# Tuning a minibinder against a Maribacter attachment protein

The target is a Maribacter protein annotated as required for attachment to host cells, and the sequence used here may be just one domain of it.

Target sequence: MKKVGIWLDSKNAHVISLTEDQETIHTINSNIEFFNRTGTGGTRSKWGGNQDVTHEKNYLEKENAQFKNYFKHIAETILDSDELLLFGPADINEKLKKVLAQHYKSLFGKLKAVKKADSMTLNQIKAYVKDFFRQE

The site is mostly helical, with loops at its edge, and mixes hydrophobic side chains with many charged ones. The binder, an 81-residue miniprotein, meets it with two helices.

Starting binder: SPPDLEGLSVAELEELLDYYDDFALVALIKMDDEAREAAANAGADDEEDEGETEAERLRRIRARIDAMRARIRRYLRRRRQ

Computed backbone of the complex, before any changes:
């Protein structure tokens, strides 16, 4: 029986694994590089004149692909989980939940809860996961 | 140009909605990262340029994605009644 809680945001997933004998912490870095954090004149000019939503999605395609890779890595790391808890910022949780529902149906079936949580220390994350699964 | 929604089946509209939902979430995550980065750099940045900031661009992009999602949902409601 392996119970897994993950606190994640766009940069890191802190995977807490609980078995009968052990607690472990494993951190997965997303390595996501966000495109054009400050204005680039050429890029801004080219996109600023276009009101087409198709152009806006192209602006985000690189980041979307990077998130798909990040979530694939997370899912593959936790494939052997028997019970799963996700927590962290609501938007990232919803995106991972959607990936699990679409592409990792067995893992999705093991999802016990999705909880909103802001920044937490590793000790707080570990305590949260232990408390959640203790109260089952 | 936006896709011609009138010509799409219910299944195609659902797939298109799902696709834009992904971009709406990416936009939100990126906006959160931009805000965090701006907070980390607050002491170093004393003047913004004249053009659109990344935060303003992301808000505009998100608003247009949300408008498309709402439009697709209206087509789905009509087709399912």
């Amino acid at each position: 029986m392996k119970k897994v809680g993950i606190w994640l945001d766009s940069k890191n997933a802190h995977v807490i694994s609980l078995t009968e004998d052990q607690e472990t912490i494993h951190t997965i870095n997303s390595n996501i590089e966000f495109f054009n954090r400050t204005g680039t004149g050429g890029t801004r000019s080219k996109w600023g004149g276009n009101q087409d939503v198709t152009h806006e999605k192209n602006y985000l395609e690189k980041e979307n692909a990077q998130f798909k890779n990040y979530f694939k890595h997370i899912a593959e790391t936790i494939l052997d989980s028997d019970e799963l808890l996700l927590f962290g910022p609501a938007d990232i949780n919803e995106k991972l939940k959607k990936v699990l529902a679409q592409h990792y149906k067995s893992l999705f079936g093991k999802l016990k809860a999705v909880k909103k949580a802001d920044s937490m220390t590793l000790n707080q994350i570990k305590a949260y996961v232990k408390d959640f699964f203790r109260q089952e | 140009s936006p896709p011609d929604l009138e010509g799409l089946s219910v299944a195609e509209l659902e797939e298109l909605l799902d696709y834009y939902d992904d971009f709406a979430l990416v936009a939100l995550i990126k906006m959160d990262d931009e805000a965090r980065e701006a907070a980390a750099n607050a002491g170093a940045d004393d003047e913004e340029d004249e053009g659109e900031t990344e935060a303003e661009r992301l808000r505009r992009i998100r608003a247009r994605i949300d408008a498309m999602r709402a439009r697709i949902r209206r087509y789905l409601r009509r087709r399912r009644q």

Nothing here was tested in an assay: all structures and all effects on binding are a model's predictions. Each step makes one mutation in the parent sequence, the best binder so far, and is compared with it. Mutated positions always belong to the binder.

## Step 1: F23->L

The model predicts that F23->L greatly improves binding. On the binder's first helix, F23 lies against target K57, L60, E61 and N64. Leucine keeps all of these but N64, the binder shifts, and its Y19 and I29 reach target E61 and K95, while its second helix leaves target Y59. A smaller hydrophobic side chain may let the first helix seat better. This variant becomes the parent sequence.

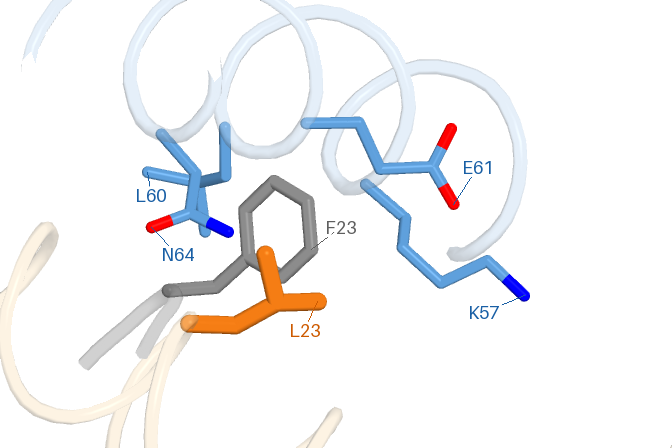
F23->L beside target K57, L60, E61 and N64, with the old side chain gray, the new one orange and target residues blue. Throughout, dashed lines are the polar contacts of just the one model drawn; the description keeps to bonds found in a majority of the models.

## Step 2: V26->T

V26->T is computed to be unfavorable. Valine, on the first helix, rests on target L60, N64 and F67. Threonine keeps F67, touches E63 and hydrogen-bonds to N64 and K95, but gives up L60, and binder D22 loses its salt bridge to target K95. The new hydrogen bonds apparently do not repay placing a hydroxyl in a partly hydrophobic spot.

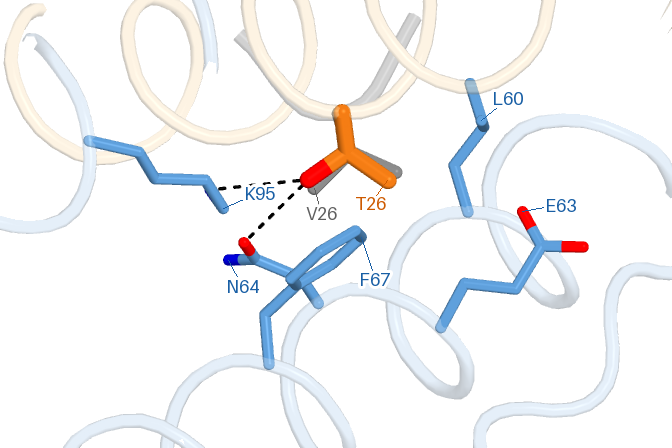
V26->T among target L60, E63, N64, F67 and K95.

## Step 3: D18->L

With D18->L, the binder is less likely to bind, by the model. This first-helix aspartate forms a salt bridge and a backbone hydrogen bond with target K98, and a hydrogen bond with Q102. Leucine only grazes Q102, suggesting that this polar patch is better served by a carboxylate.

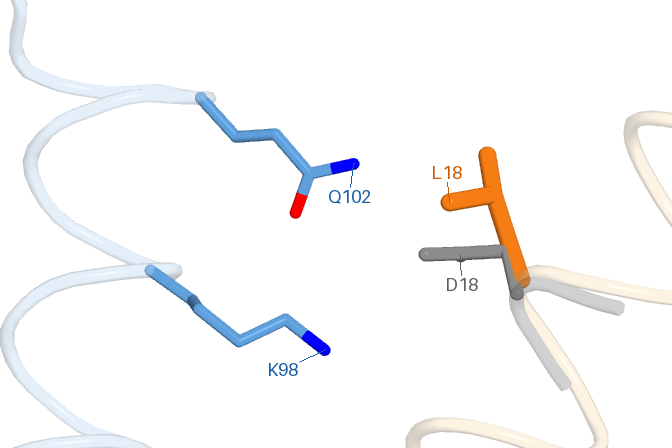
D18->L near target K98 and Q102.

## Step 4: E34->H

Predicted binding is about the same after E34->H. Neither side chain at this first-helix position holds a steady contact with the target, which probably explains the indifference. The parent sequence stays.

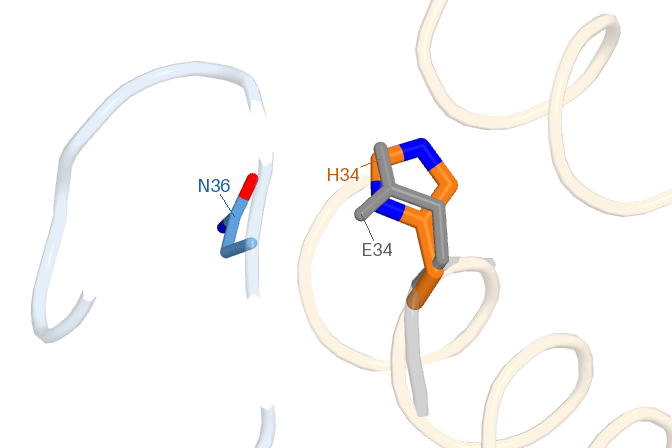
E34->H with target N36.

## Step 5: D22->T

D22->T is predicted to impair binding severely. From the first helix, D22 forms salt bridges with target K95 and K98. With threonine the model cannot place the binder reliably, so there are no new contacts to read. The negative charge between these lysines is probably an anchor.

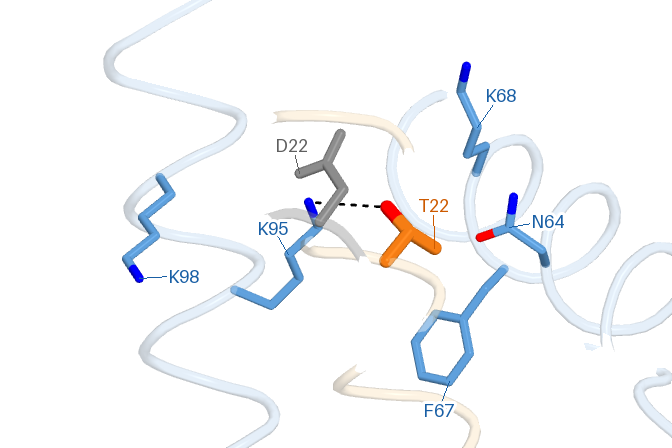
D22->T with target N64, F67, K68, K95 and K98.

## Step 6: L25->E

The model rates L25->E as unfavorable. Leucine, on the first helix, lies along target K95. Glutamate keeps that contact and adds salt bridges to K95 and K98, but the binder shifts: its D18 loses the backbone hydrogen bond to target K98, and its V26 leaves target L60. The added charge pairs may cost more in overall fit than they return.

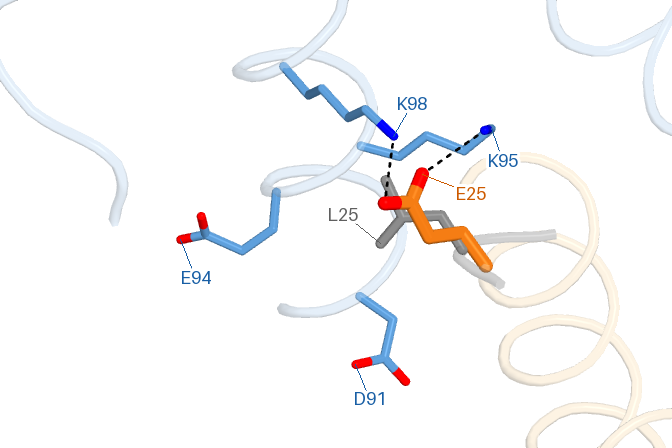
L25->E beside target D91, E94, K95 and K98.

## Step 7: K30->W

K30->W makes the design much less likely to bind, by the model. This first-helix lysine lies against target F34 and E63, forming a salt bridge with the latter. Tryptophan touches target F34, F35, Y59 and L60 but abandons E63. More hydrophobic contact apparently cannot replace a side chain that offers both a carbon stem and a matching charge.

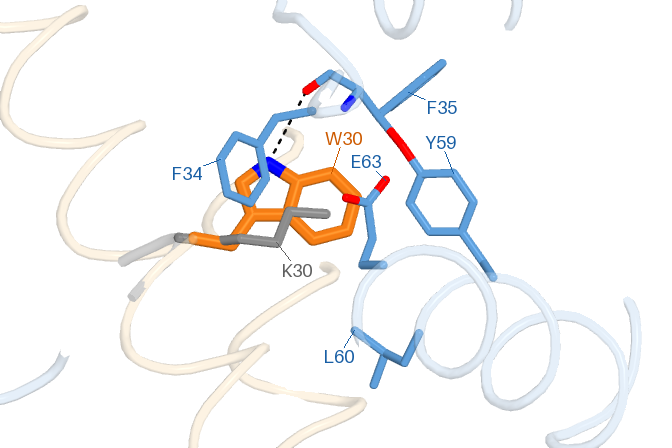
K30->W among target F34, F35, Y59, L60 and E63.

## Step 8: I29->K

I29->K leaves predicted binding essentially level. Isoleucine, on the first helix, contacts target F67, D91, I92 and K95. Lysine keeps F67 and I92, reaches S10 and F34, and forms a salt bridge with D91. The binder shifts, and target K98 trades its salt bridge with binder D22 for one with binder D21, while binder D18 loses its hydrogen bonds. Gains and losses seem to cancel, and the mutation is not kept.

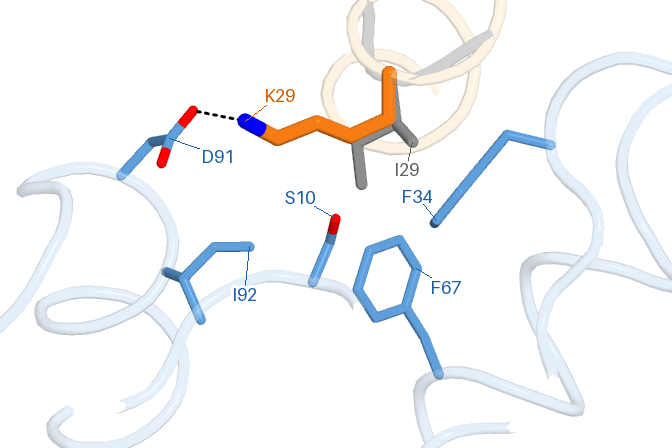
I29->K with target S10, F34, F67, D91 and I92, the old binder laid onto the new pose.

## Step 9: L23->R

A large drop in predicted binding follows L23->R. Leucine sits against target K57, L60 and E61, whereas the arginine variant has no dependable modelled placement. Since leucine also outperforms phenylalanine, this position seems to prefer a moderately sized hydrophobic group, despite the acid nearby.

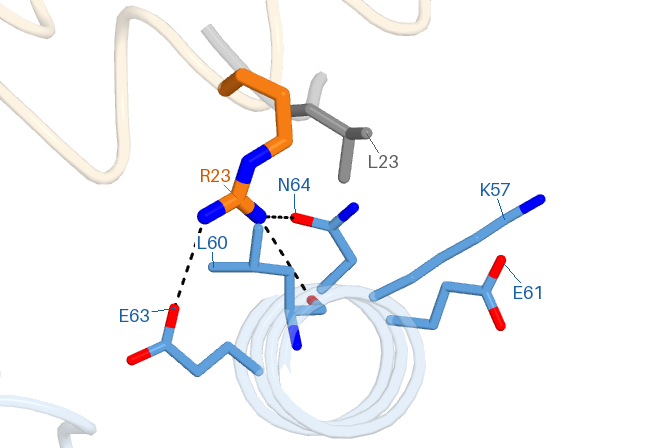
L23->R with target K57, L60, E61, E63 and N64.

## Step 10: L25->V

L25->V is computed to be strongly unfavorable. Valine still touches target K95, but binder I29 loses target D91 and K95, and binder D33 loses its hydrogen bond to target S10. With glutamate also worse, leucine's combination of reach and hydrophobicity may matter, though the contacts do not explain so large a drop.

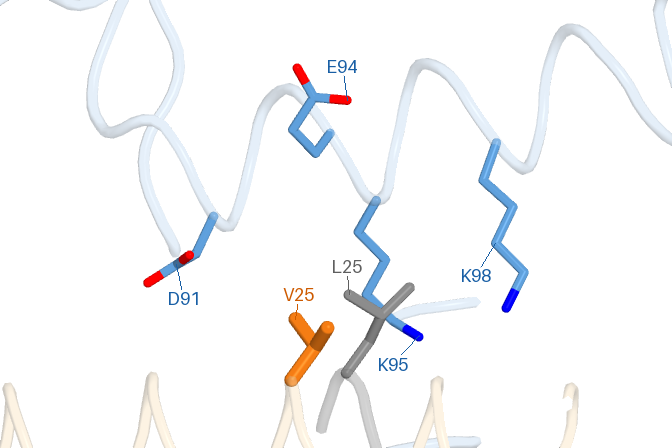
L25->V beside target D91, E94, K95 and K98.

## Step 11: R57->L

The model expects R57->L to impair binding. On the second helix, arginine lies against target W47, while leucine touches target R37 instead. Binder K30 and E54 gain contacts with target Y59, but binder L23, V26 and R64 lose target K57, L60 and V53, respectively. The long, charged side chain may help hold the binder's register.

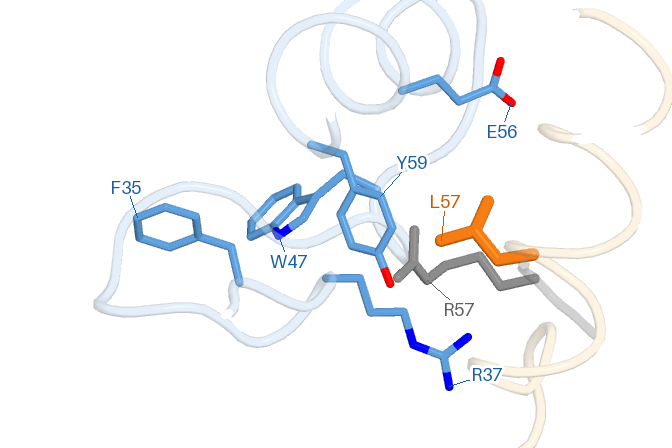
R57->L with target F35, R37, W47, E56 and Y59.

## Step 12: E54->P

E54->P is predicted to weaken binding. This second-helix glutamate only brushes target F35, N36 and R37, and proline touches T38 instead. The contacts offer little explanation; proline's rigid backbone may disturb the start of the helix.

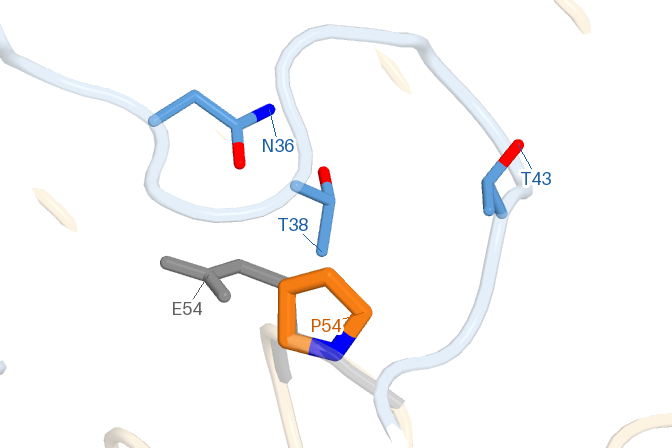
E54->P with target N36, T38 and T43, the old binder laid onto the new pose.

## Step 13: V26->I

By the model, V26->I makes binding less likely. Isoleucine retains valine's contacts with target L60, N64 and F67 and adds E63. However, the binder shifts, its L23 leaves target E61, and its I29 leaves target D91 and K95. One extra carbon may be enough to crowd this spot.

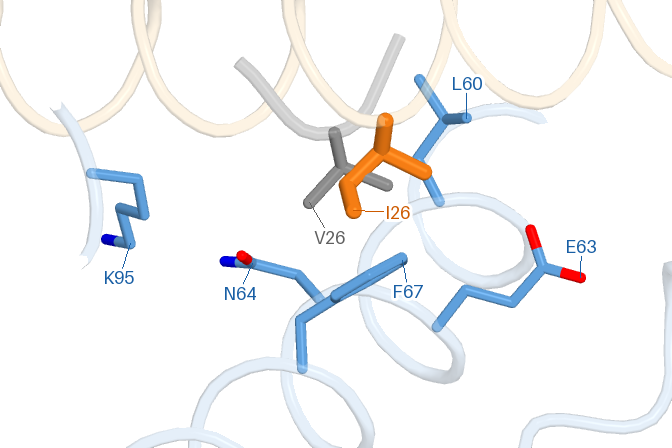
V26->I among target L60, E63, N64, F67 and K95.

## Step 14: A27->V

A27->V is computed to be favorable. Alanine, on the first helix, scarcely reaches target L60, whereas valine packs against it, plausibly filling a small hydrophobic gap. Binder E52 and E54 also gain hydrogen bonds to target R37, although binder L23 and I29 lose target K57 and K95. The parent sequence now carries F23->L + A27->V.

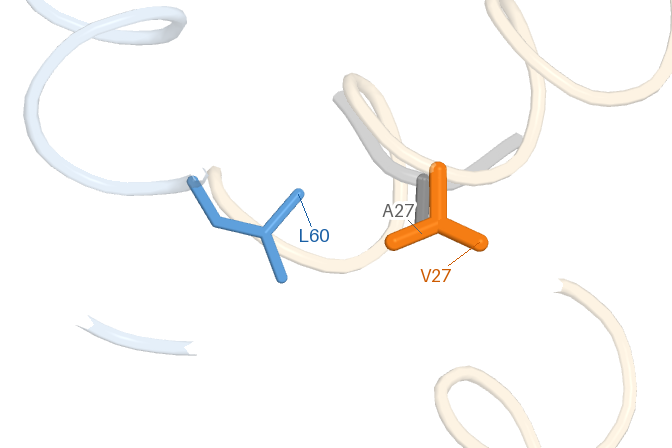
A27->V next to target L60.

## Step 15: T53->S

T53->S makes no appreciable difference to predicted binding. In this binder loop, threonine and serine both just skim target R37, so the methyl group seems to contribute little. Threonine stays.

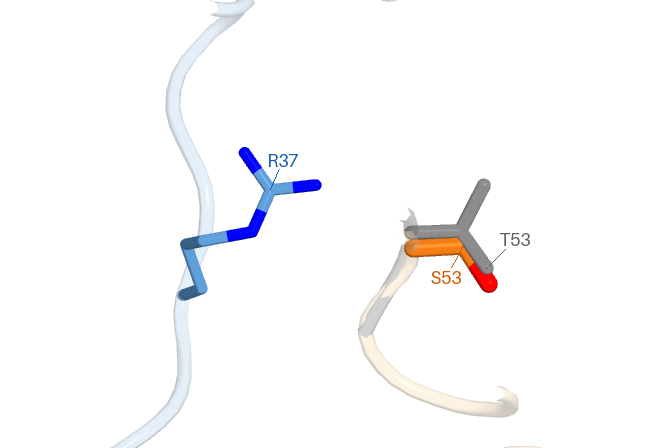
T53->S near target R37.

## Step 16: V26->F

The model predicts that V26->F greatly impairs binding. Phenylalanine contacts target L60, N64 and F67, as valine does, plus E63. Meanwhile binder D18 loses its hydrogen bonds to target K98 and Q102, and binder D22 its salt bridge to K98. The ring may wedge the helix away from these partners. Taken with threonine and isoleucine, this suggests a space that is selective for both size and hydrophobicity.

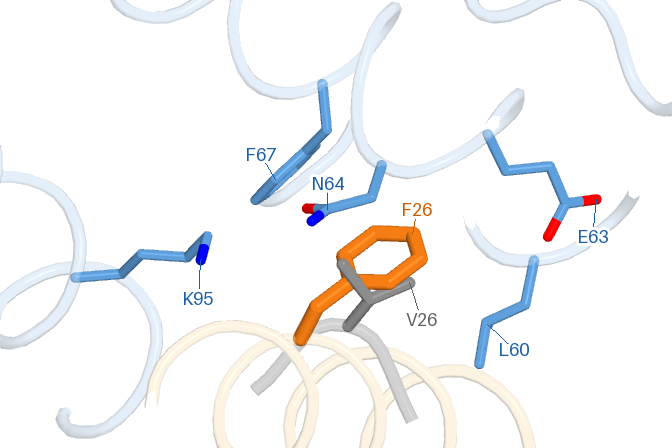
V26->F among target L60, E63, N64, F67 and K95.

## Step 17: R64->S

R64->S is computed to be roughly neutral. This second-helix arginine rests on target V53, which serine hardly reaches, while binder L23 and R57 pick up target K57 and E56. The V53 contact appears dispensable or easily offset. The parent sequence is unchanged.

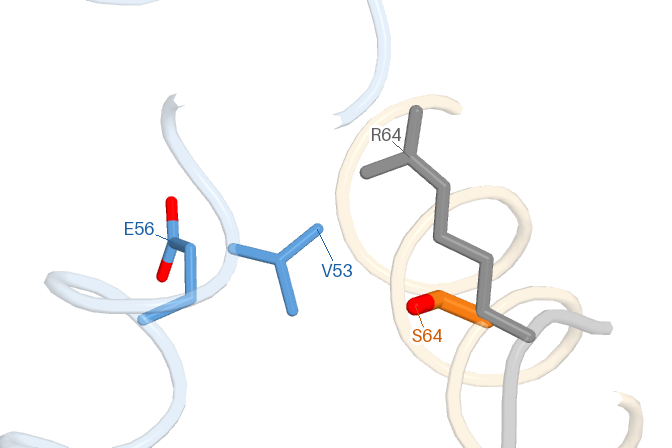
R64->S near target V53 and E56.

## Step 18: N41->D

After N41->D, the design is about as likely to bind as before, by the model. Neither residue at this first-helix position steadily touches the target, so the added charge presumably has no partner there. It is not carried forward.

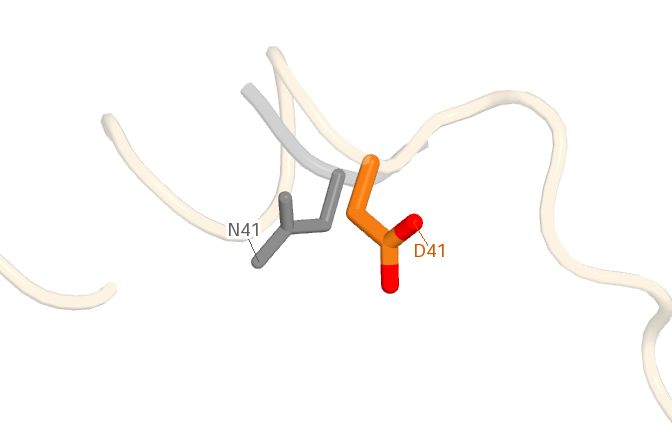
N41->D, with no target residue close enough to draw.

## Step 19: A40->M

Predicted binding holds steady with A40->M. Like alanine, methionine makes no lasting target contact from this part of the first helix. Binder I29 regains target K95 without evident benefit, and the parent sequence stays.

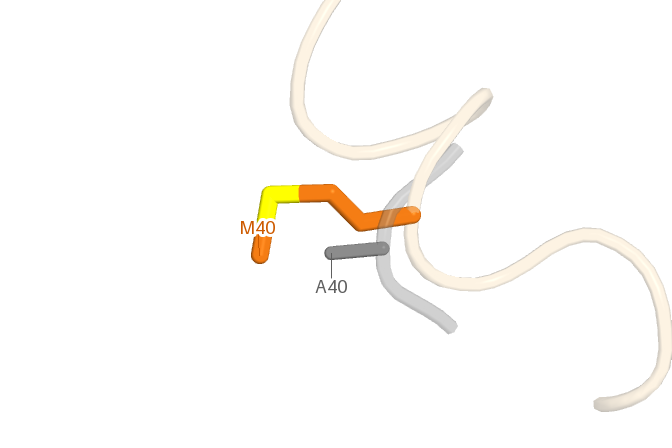
A40->M, with no target residue near enough to show.

## The resulting design: F23->L + A27->V

The best design carries F23->L + A27->V. By the model it is far more likely to bind than the starting binder, and its interface is predicted with confidence.

Final binder: SPPDLEGLSVAELEELLDYYDDLALVVLIKMDDEAREAAANAGADDEEDEGETEAERLRRIRARIDAMRARIRRYLRRRRQ

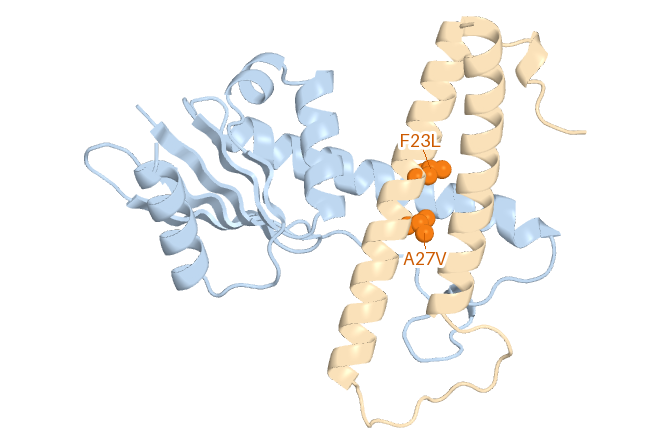
The final complex, with the target pale blue, the binder pale orange and the side chains that differ from the start as orange spheres.

## What this target wants from a binder

The predictions favor a first helix with closely fitted aliphatic side chains: binder L23, V26 and V27 around target L60, and binder L25 along target K95. Size appears to matter in both directions, since position 23 does better smaller than phenylalanine and position 27 larger than alanine. Binder position 29, over target F67 and I92, accepts isoleucine or lysine.

Around this core, the model favors complementary charges: binder D22 among target K68, K95 and K98, binder D18 at target K98 and Q102, and binder K30 at target E63. On the second helix it prefers E54 and R57, which in the final design meet target R37 and E56. The mutations tried at binder positions 34, 40, 41, 53 and 64 matter little.

The predictions argue against removing the charges at binder positions 18, 22, 30 and 57, adding charge at 23 or 25, shortening L25, making V26 larger or polar, and placing proline at 54. Extra contacts at one residue are not enough: in these models they often come at the expense of the fit elsewhere.